# Designing a minibinder for a DNA repair methyltransferase

An arginine stands out on the target surface considered here, a long, positively charged side chain on a helix that otherwise presents mostly small residues to the binder. The target is a methylated-DNA--protein-cysteine methyltransferase from the Terrabacteria group, possibly one domain of a larger protein, and the binder is an 88-residue minibinder.

Target sequence: MTSFGLLESPVGVIGIESDGTAITRVTWTTSIPASGADTVLSAALEQLGAYFSGDLTTFDVPIDLGRQTPVTRAVLETLYETVGHGESITYGELAARSGTEVPARAIGSIMGANPIPLIVPCHRVVAGDGLGGYSGGAPGEGLATKRWLLEHEGVLPRSLF

Starting binder: MSERERKKELLRELVEEFKEEFFEDEEEGEEAKELLYFIGTQFIDYPMMADNVLKEFEEVVLRDFFGDDPEKLERAKEKFREILEKLQ

Computed backbone of the complex, before any changes:
Amino acid sequence: MTSFGLLESPVGVIGIESDGTAITRVTWTTSIPASGADTVLSAALEQLGAYFSGDLTTFDVPIDLGRQTPVTRAVLETLYETVGHGESITYGELAARSGTEVPARAIGSIMGANPIPLIVPCHRVVAGDGLGGYSGGAPGEGLATKRWLLEHEGVLPRSLF
Amino acid sequence: MSERERKKELLRELVEEFKEEFFEDEEEGEEAKELLYFIGTQFIDYPMMADNVLKEFEEVVLRDFFGDDPEKLERAKEKFREILEKLQ
């Protein structure tokens, strides 16, 4: 059974999808109404709410990345398992850490293909000289969302000036 | 030579043609070849699983190379799709 939940957040309305056993998708949309319920979805909604409130730094819900090439899966799993709240990693460092032959500039495509942003933390992958790109967030809000998330996690300092 | 290996040899030729068509700077062209070869091999090896990363390649990597020239970007996307069709 597929369930879909909605969460209002500082970075827009977040949609979360569950198949009853794992979270399968996170997206920024208001076009899909909430439907169904299951305990995995309820846990993810609660944890994302706590994350945005600053009360949670580690997600503990099952995820399913779905159909991915072995390289894409390895990169996303490496990111999920090894880059925690308050940390960041460069595209090149993630490529190397994944144990695959993925070129560093291809990492951006894999980050864009991430079905479960926020929980699989593609916002923590940055360029050596700046933020890089981000496909999450409301339309046109990608980099602003990435910056907000990194400031929220303490990776970036908030500017006072 | 296996069908997979034959497709990879064809891919090497096709990415060279792509470089020659779209790049005057040798270093940038060589980098693009590496990226196209990588993504093409994902399609060759895993054609049923690569759809999302192929789409994101167009929207991230090709846009990174050609985003300042929308007409060139569209031609590059079309050529990329032609390459994938030839690998089927």
């Amino acid at each position: 059974m597929t369930s879909f939940g909605l969460l209002e957040s500082p970075v827009g309305v977040i949609g979360i999808e569950s198949d009853g056993t794992a979270i399968t998708r996170v997206t920024w949309t208001t076009s899909i109404p909430a439907s169904g319920a299951d305990t995995v979805l309820s846990a993810a909604l609660e944890q994302l709410g706590a994350y945005f409130s600053g009360d949670l730094t580690t997600f503990d819900v099952p995820i399913d990345l779905g159909r991915q090439t072995p390289v894409t899966r390895a990169v996303l799993e490496t990111l999920y398992e090894t880059v925690g709240h308050g940390e960041s990693i460069t595209y090149g460092e993630l490529a190397a850490r994944s144990g695959t032959e993925v070129p560093a500039r291809a990492i951006g495509s894999i980050m864009g293909a991430n079905p479960i942003p926020l929980i699989v933390p593609c916002h923590r992958v940055v360029a050596g000289d700046g933020l890089g790109g981000y496909s999450g967030g409301a339309p046109g809000e990608g980099l602003a969302t990435k910056r907000w998330l990194l400031e929220h996690e303490g990776v970036l300092p908030r500017s006072l000036f | 030579m296996s069908e997979r290996e034959r497709k990879k040899e064809l891919l090497r030729e096709l990415v060279e043609e792509f470089k020659e068509e779209f790049f005057e700077d040798e270093e940038e062209g060589e980098e693009a070849k590496e990226l196209l070869y990588f993504i093409g091999t994902q399609f060759i090896d895993y054609p049923m699983m690569a759809d999302n990363v192929l789409k994101e390649f167009e929207e991230v990597v090709l846009r990174d190379f050609f985003g300042d020239d929308p007409e060139k970007l569209e031609r590059a996307k079309e050529k990329f799709r032609e390459i994938l069709e030839k690998l089927q």

All structures and binding effects described here are predicted by computation, and none is measured.

The arginine is the target's Arg105, and its helix continues through Ala106, Gly108, Ser109, Ile110, Gly112 and Ala113. Val102 and Pro103 lie just before this helix, while a second segment runs from Arg67 to Thr72. The binder meets these surfaces with helix 2, helix 3 and the loop between them. Each mutant is compared with the reference, meaning the best design so far, which at first is the starting binder.

## Helix 2 and the patch around Pro103

Changing the binder's phenylalanine 38 to lysine is computed to be strongly unfavorable. Phe38, on helix 2, rests against the target's Val71, Val102, Pro103 and Ala106, all nonpolar. With lysine there, no reliable bound arrangement emerges. The likely cost is that a broad ring is lost and a charge is brought into a patch with nothing to compensate it.

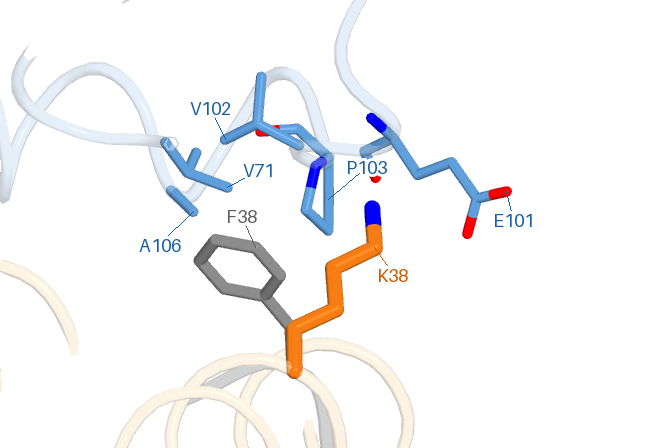
Phenylalanine 38 to lysine, laid onto the reference pose near Val71, Val102, Pro103 and Ala106, with the old side chain gray, the new one orange and target residues blue. In every panel, a dashed line is a polar contact in that particular model; the description keeps to bonds found in a majority of the models.

With phenylalanine 38 to tryptophan, predicted binding is improved. The indole lies against the same target residues as the phenyl ring did, so the gain plausibly comes from covering that nonpolar surface more fully. This mutant becomes the reference, and Trp38 is carried forward.

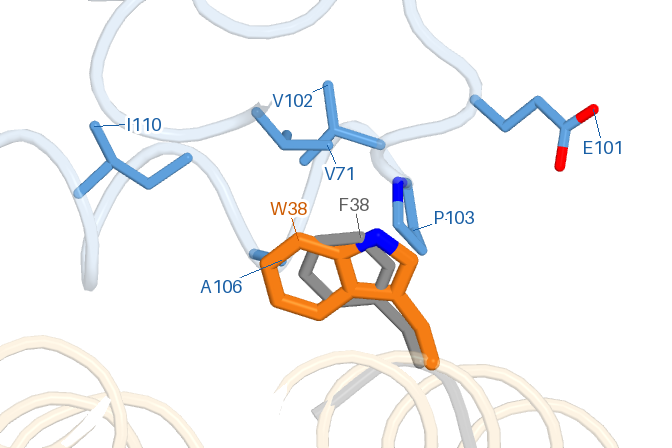
Phenylalanine 38 to tryptophan, with the target's Val71, Val102, Pro103, Ala106 and Ile110.

The modelled interface deteriorates sharply when leucine 35 goes to arginine. One turn earlier on helix 2, the binder's Leu35 fits against the target's Pro103, Arg105 and Ala106. The mutant cannot be placed on the target with confidence. A polar side chain probably suits this spot poorly, and a positive charge beside Arg105 may add repulsion.

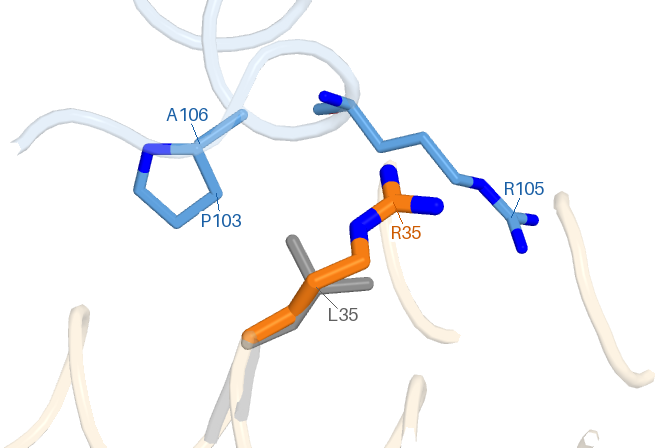
Leucine 35 to arginine, superposed on the reference pose beside Pro103, Arg105 and Ala106.

## The Thr69 segment and the rim at Arg105

Methionine 48 to glutamate, in the binder's loop, is predicted to be highly deleterious. Met48 forms a backbone hydrogen bond with the target's Arg67, and the mutant has no dependable binding mode. An acid near an arginine looks attractive, but a backbone bond says little about where the side chain points. The contacts do not explain so large a loss.

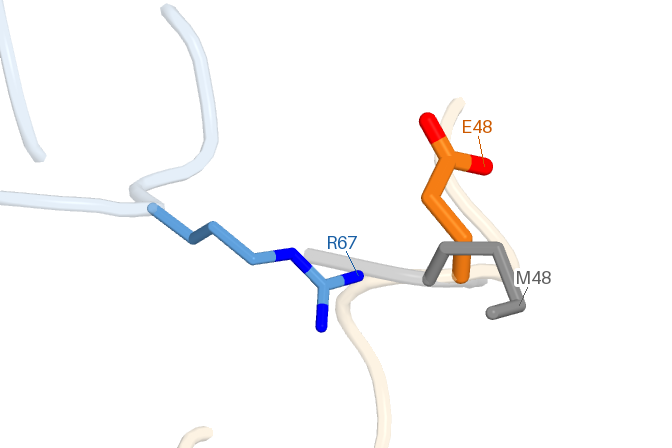
Methionine 48 to glutamate, shown with the target's Arg67.

Replacing glutamine 42 with histidine is expected to hurt considerably. In the reference, Gln42 of helix 2 leans on the target's Val71, whereas histidine leans on Thr69. The binder's Met49 gains a contact with Arg67, but Trp38 loses Val71, and both Val53 and Val60 lose the target's Ser109. These scattered changes suggest that the rigid ring disturbs the seating of both binder helices.

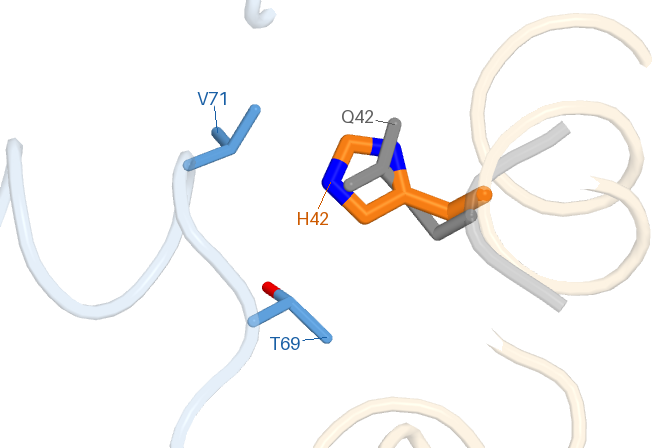
Glutamine 42 to histidine, next to the target's Thr69 and Val71.

Predicted binding is greatly reduced by aspartate 64 to phenylalanine. Asp64, on the binder's helix 3, makes a salt bridge with the target's Arg105. Phenylalanine cannot supply that charge pairing, and the complex is no longer modelled with confidence. An aromatic ring can stack on an arginine, but here it appears to be no substitute for the carboxylate.

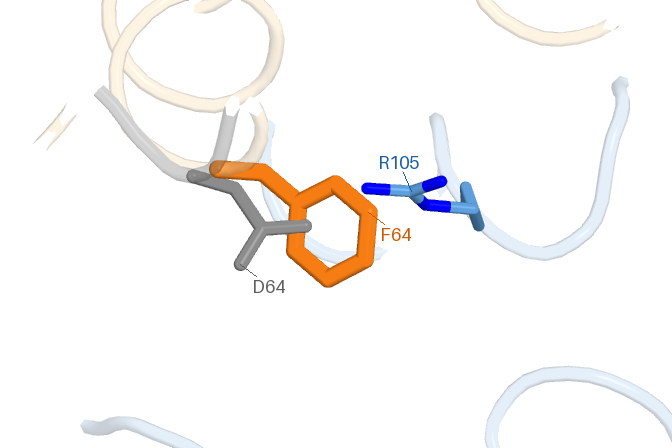
Aspartate 64 to phenylalanine, placed on the reference pose beside Arg105.

Glutamine 42 to arginine is computed to be very unfavorable. Where the binder's glutamine touches the target's Val71, arginine leaves no credible pose to inspect. Taken with the histidine mutant, this suggests that the position has little tolerance for a bulkier polar group, whether rigid or flexible.

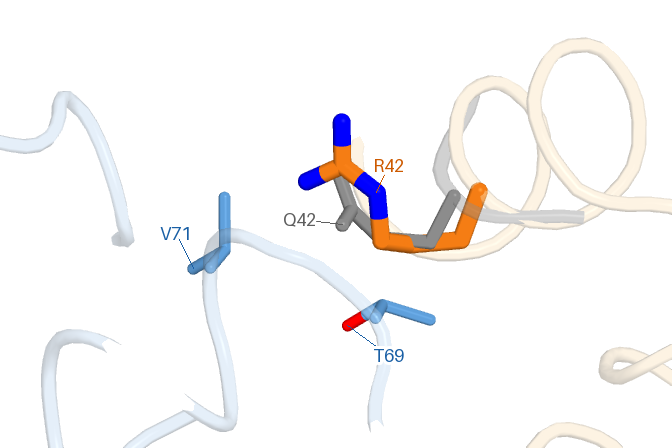
Glutamine 42 to arginine, with Thr69 and Val71 of the target.

For tyrosine 46 to tryptophan, predicted binding is reduced. Both rings, projecting from the binder's loop, lie against the target's Thr69 and Pro70, so the contacts alone do not account for the difference. Enlarging an aromatic residue evidently has different effects at different sites. The reference still carries only the Trp38 substitution.

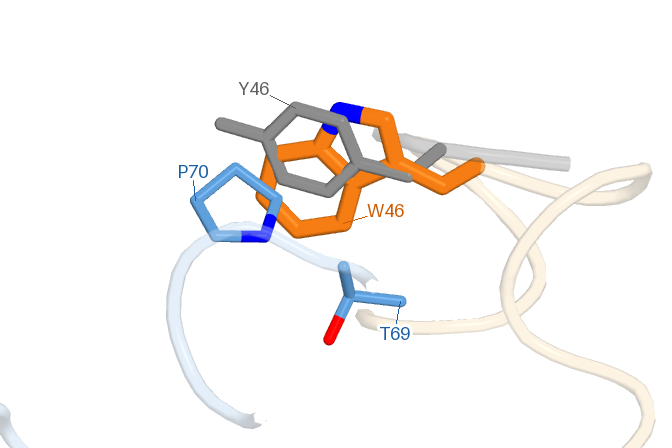
Tyrosine 46 to tryptophan, against the target's Thr69 and Pro70.

## Helix 3 and the edges of the site

The substitution of glutamate 56 to glycine is predicted to be severely deleterious. Glu56, on the binder's helix 3, covers the target's Ser109, Gly112 and Ala113, which glycine only grazes. The binder's Asn52 gains a hydrogen bond to the Arg67 backbone and a contact with Gln68. However, Leu35 loses Pro103, Val60 loses Ser109, and the salt bridge from Asp64 to Arg105 disappears. Removing the side chain probably leaves a gap that lets the binder shift, and glycine also tends to destabilize helices.

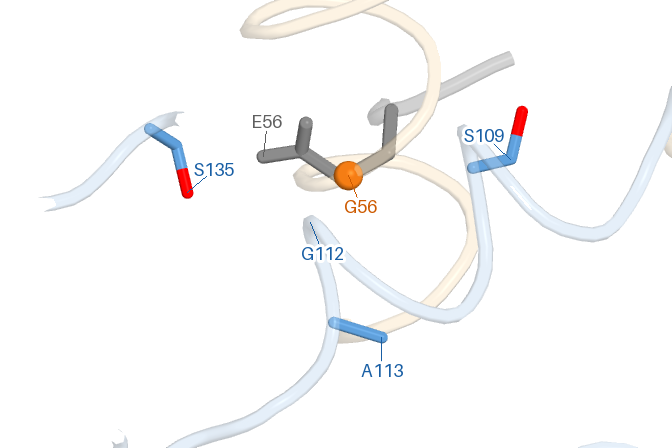
Glutamate 56 to glycine, facing the target's Ser109, Gly112 and Ala113, with Ser135 also drawn.

With asparagine 52 to tyrosine, the modelled interface deteriorates badly. The binder's Asn52, early in helix 3, only brushes the target's Ala113, and the mutant yields no trustworthy complex. There may be too little room for a large ring, although such a faint original contact cannot establish the cause.

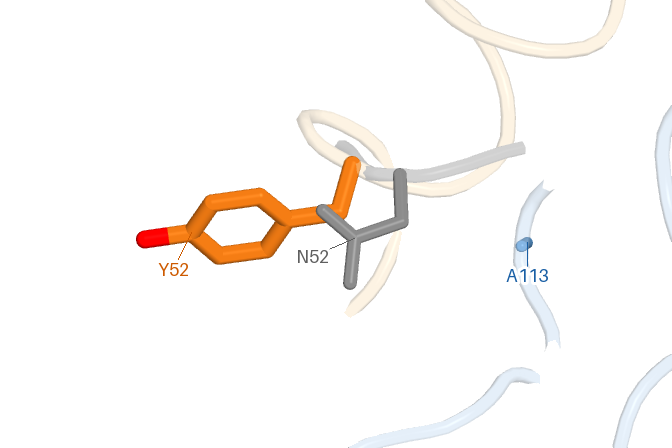
Asparagine 52 to tyrosine, overlaid on the reference pose near Ala113.

Glutamate 34 to lysine is predicted to be neutral. In the reference, Glu34 of helix 2 hardly reaches the target's Pro103. Lysine settles against that proline, but the salt bridge between the binder's Glu31 and the target's Arg105 is lost. The gain and loss may offset each other, and the substitution is not kept.

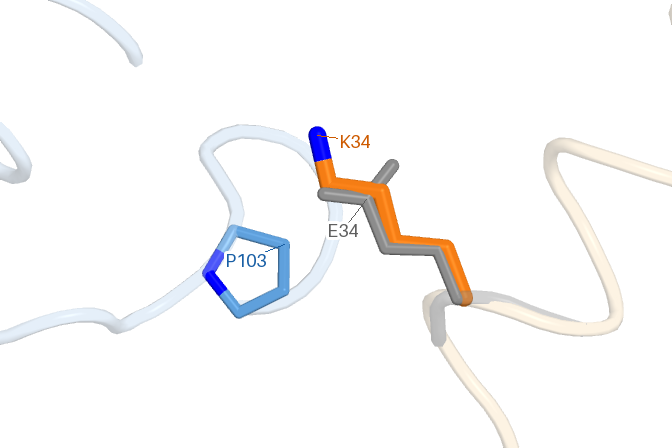
Glutamate 34 to lysine, beside the target's Pro103.

Changing alanine 50 to glutamate is expected to hurt a great deal. Ala50, at the start of the binder's helix 3, has only a marginal contact with the target's Thr69, and glutamate finds no steady partner. The binder's Asn52 moves against Ala113, while Trp38 loses Val71, Met49 loses Gln68 and Val53 loses Ser109. The effect seems indirect, with a larger, charged residue perhaps altering how the binder's own helices fit together.

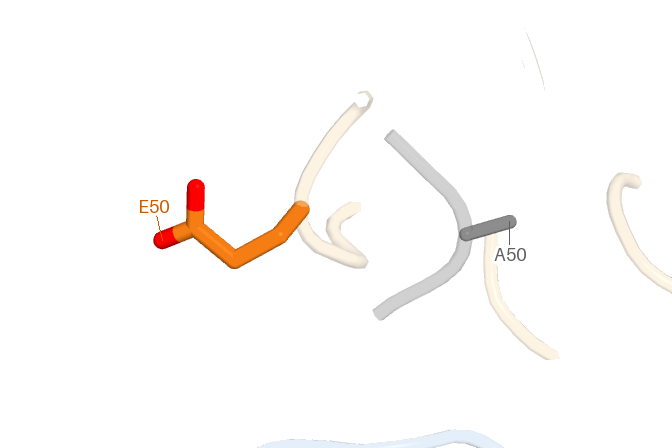
Alanine 50 to glutamate, with the old binder laid onto the new pose and no target residue close enough to draw.

## Along the helix from Arg105 to Ala113

Shortening the binder's glutamate 31 to aspartate is computed to be unfavorable. Glu31, on helix 2, both pairs with the charge of the target's Arg105 and lies along its side chain. Aspartate keeps the salt bridge but gives up the packing. The extra methylene therefore seems to matter, even though the charge is the same.

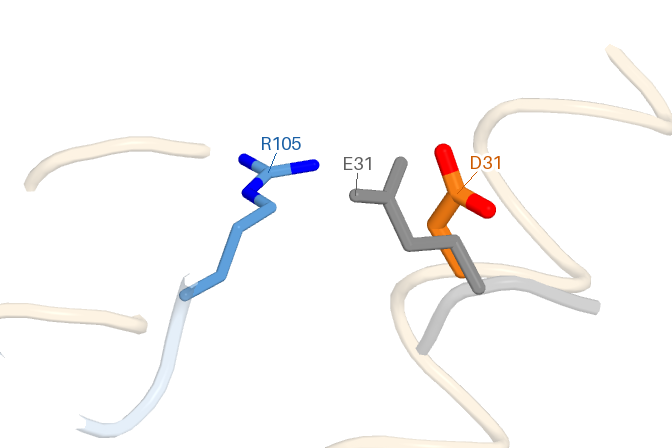
Glutamate 31 to aspartate, with the target's Arg105.

Predicted binding is much reduced for leucine 35 to glutamine. Leucine's fit against the target's Pro103, Arg105 and Ala106 gives way to a complex with no well-defined pose. Glutamine is neutral and close to leucine in size, so repulsion cannot be the common explanation for this mutant and the arginine one. Both point to a need for nonpolar packing.

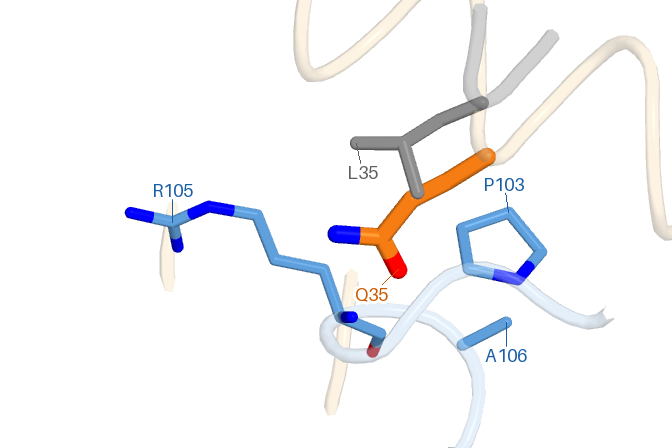
Leucine 35 to glutamine, near the target's Pro103, Arg105 and Ala106.

The modelled interface improves with glutamate 56 to serine. The binder's serine still sits against the target's Ser109, Gly112 and Ala113, and it adds hydrogen bonds to the backbone of Ser109 and Ala113. Elsewhere, the binder's Glu34 closes on Pro103, Trp38 reaches Ile110 and Gln42 hydrogen bonds to Thr69, although Val60 loses Ser109. A short hydroxyl side chain apparently allows a close approach while keeping a hold that glycine cannot provide. This mutant becomes the reference.

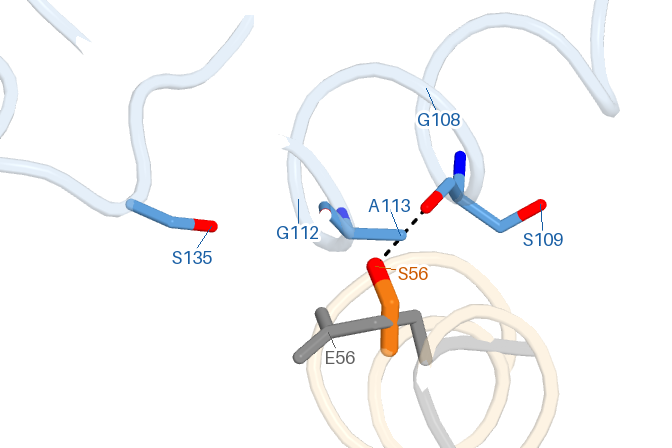
Glutamate 56 to serine, with the target's Gly108, Ser109, Gly112, Ala113 and Ser135.

## The interface as a whole

The best design combines phenylalanine 38 to tryptophan with glutamate 56 to serine. Its predicted binding is greatly improved over the starting binder, and its interface is modelled with confidence.

Final binder: MSERERKKELLRELVEEFKEEFFEDEEEGEEAKELLYWIGTQFIDYPMMADNVLKSFEEVVLRDFFGDDPEKLERAKEKFREILEKLQ

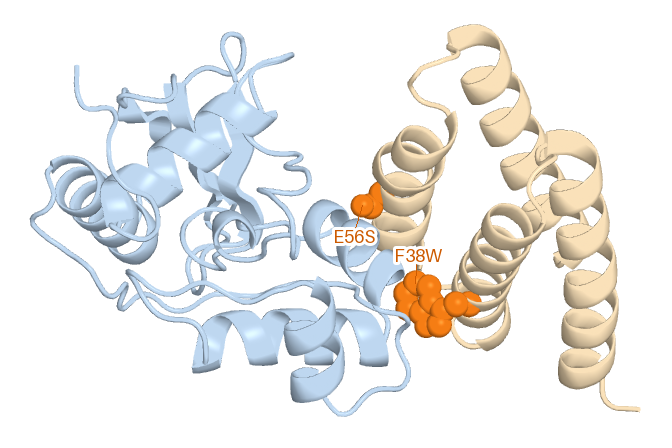
The whole final complex, with the target pale blue, the binder pale orange and the side chains that differ from the start as orange spheres.

The predictions favor a nonpolar center on the binder's helix 2, with leucine at 35 and tryptophan at 38 covering the target's surface around Pro103 and Ala106. They favor acids flanking the target's Arg105, namely a full-length glutamate at binder position 31 and aspartate at 64. Opposite Ser109, Gly112 and Ala113, they favor a small hydrogen bond donor, serine, at position 56. Along the target's Thr69 segment, the preferred binder residues among those tried remain Gln42, Tyr46 and Met48.

The same predictions argue against polar or charged residues in the nonpolar center, bulkier side chains at 42, 46 and 52, glutamate at 48 or 50, glycine at 56, and an aromatic ring in place of the acid at 64. Only position 34, at the edge of the site, accepts a charge reversal with predicted binding essentially unchanged.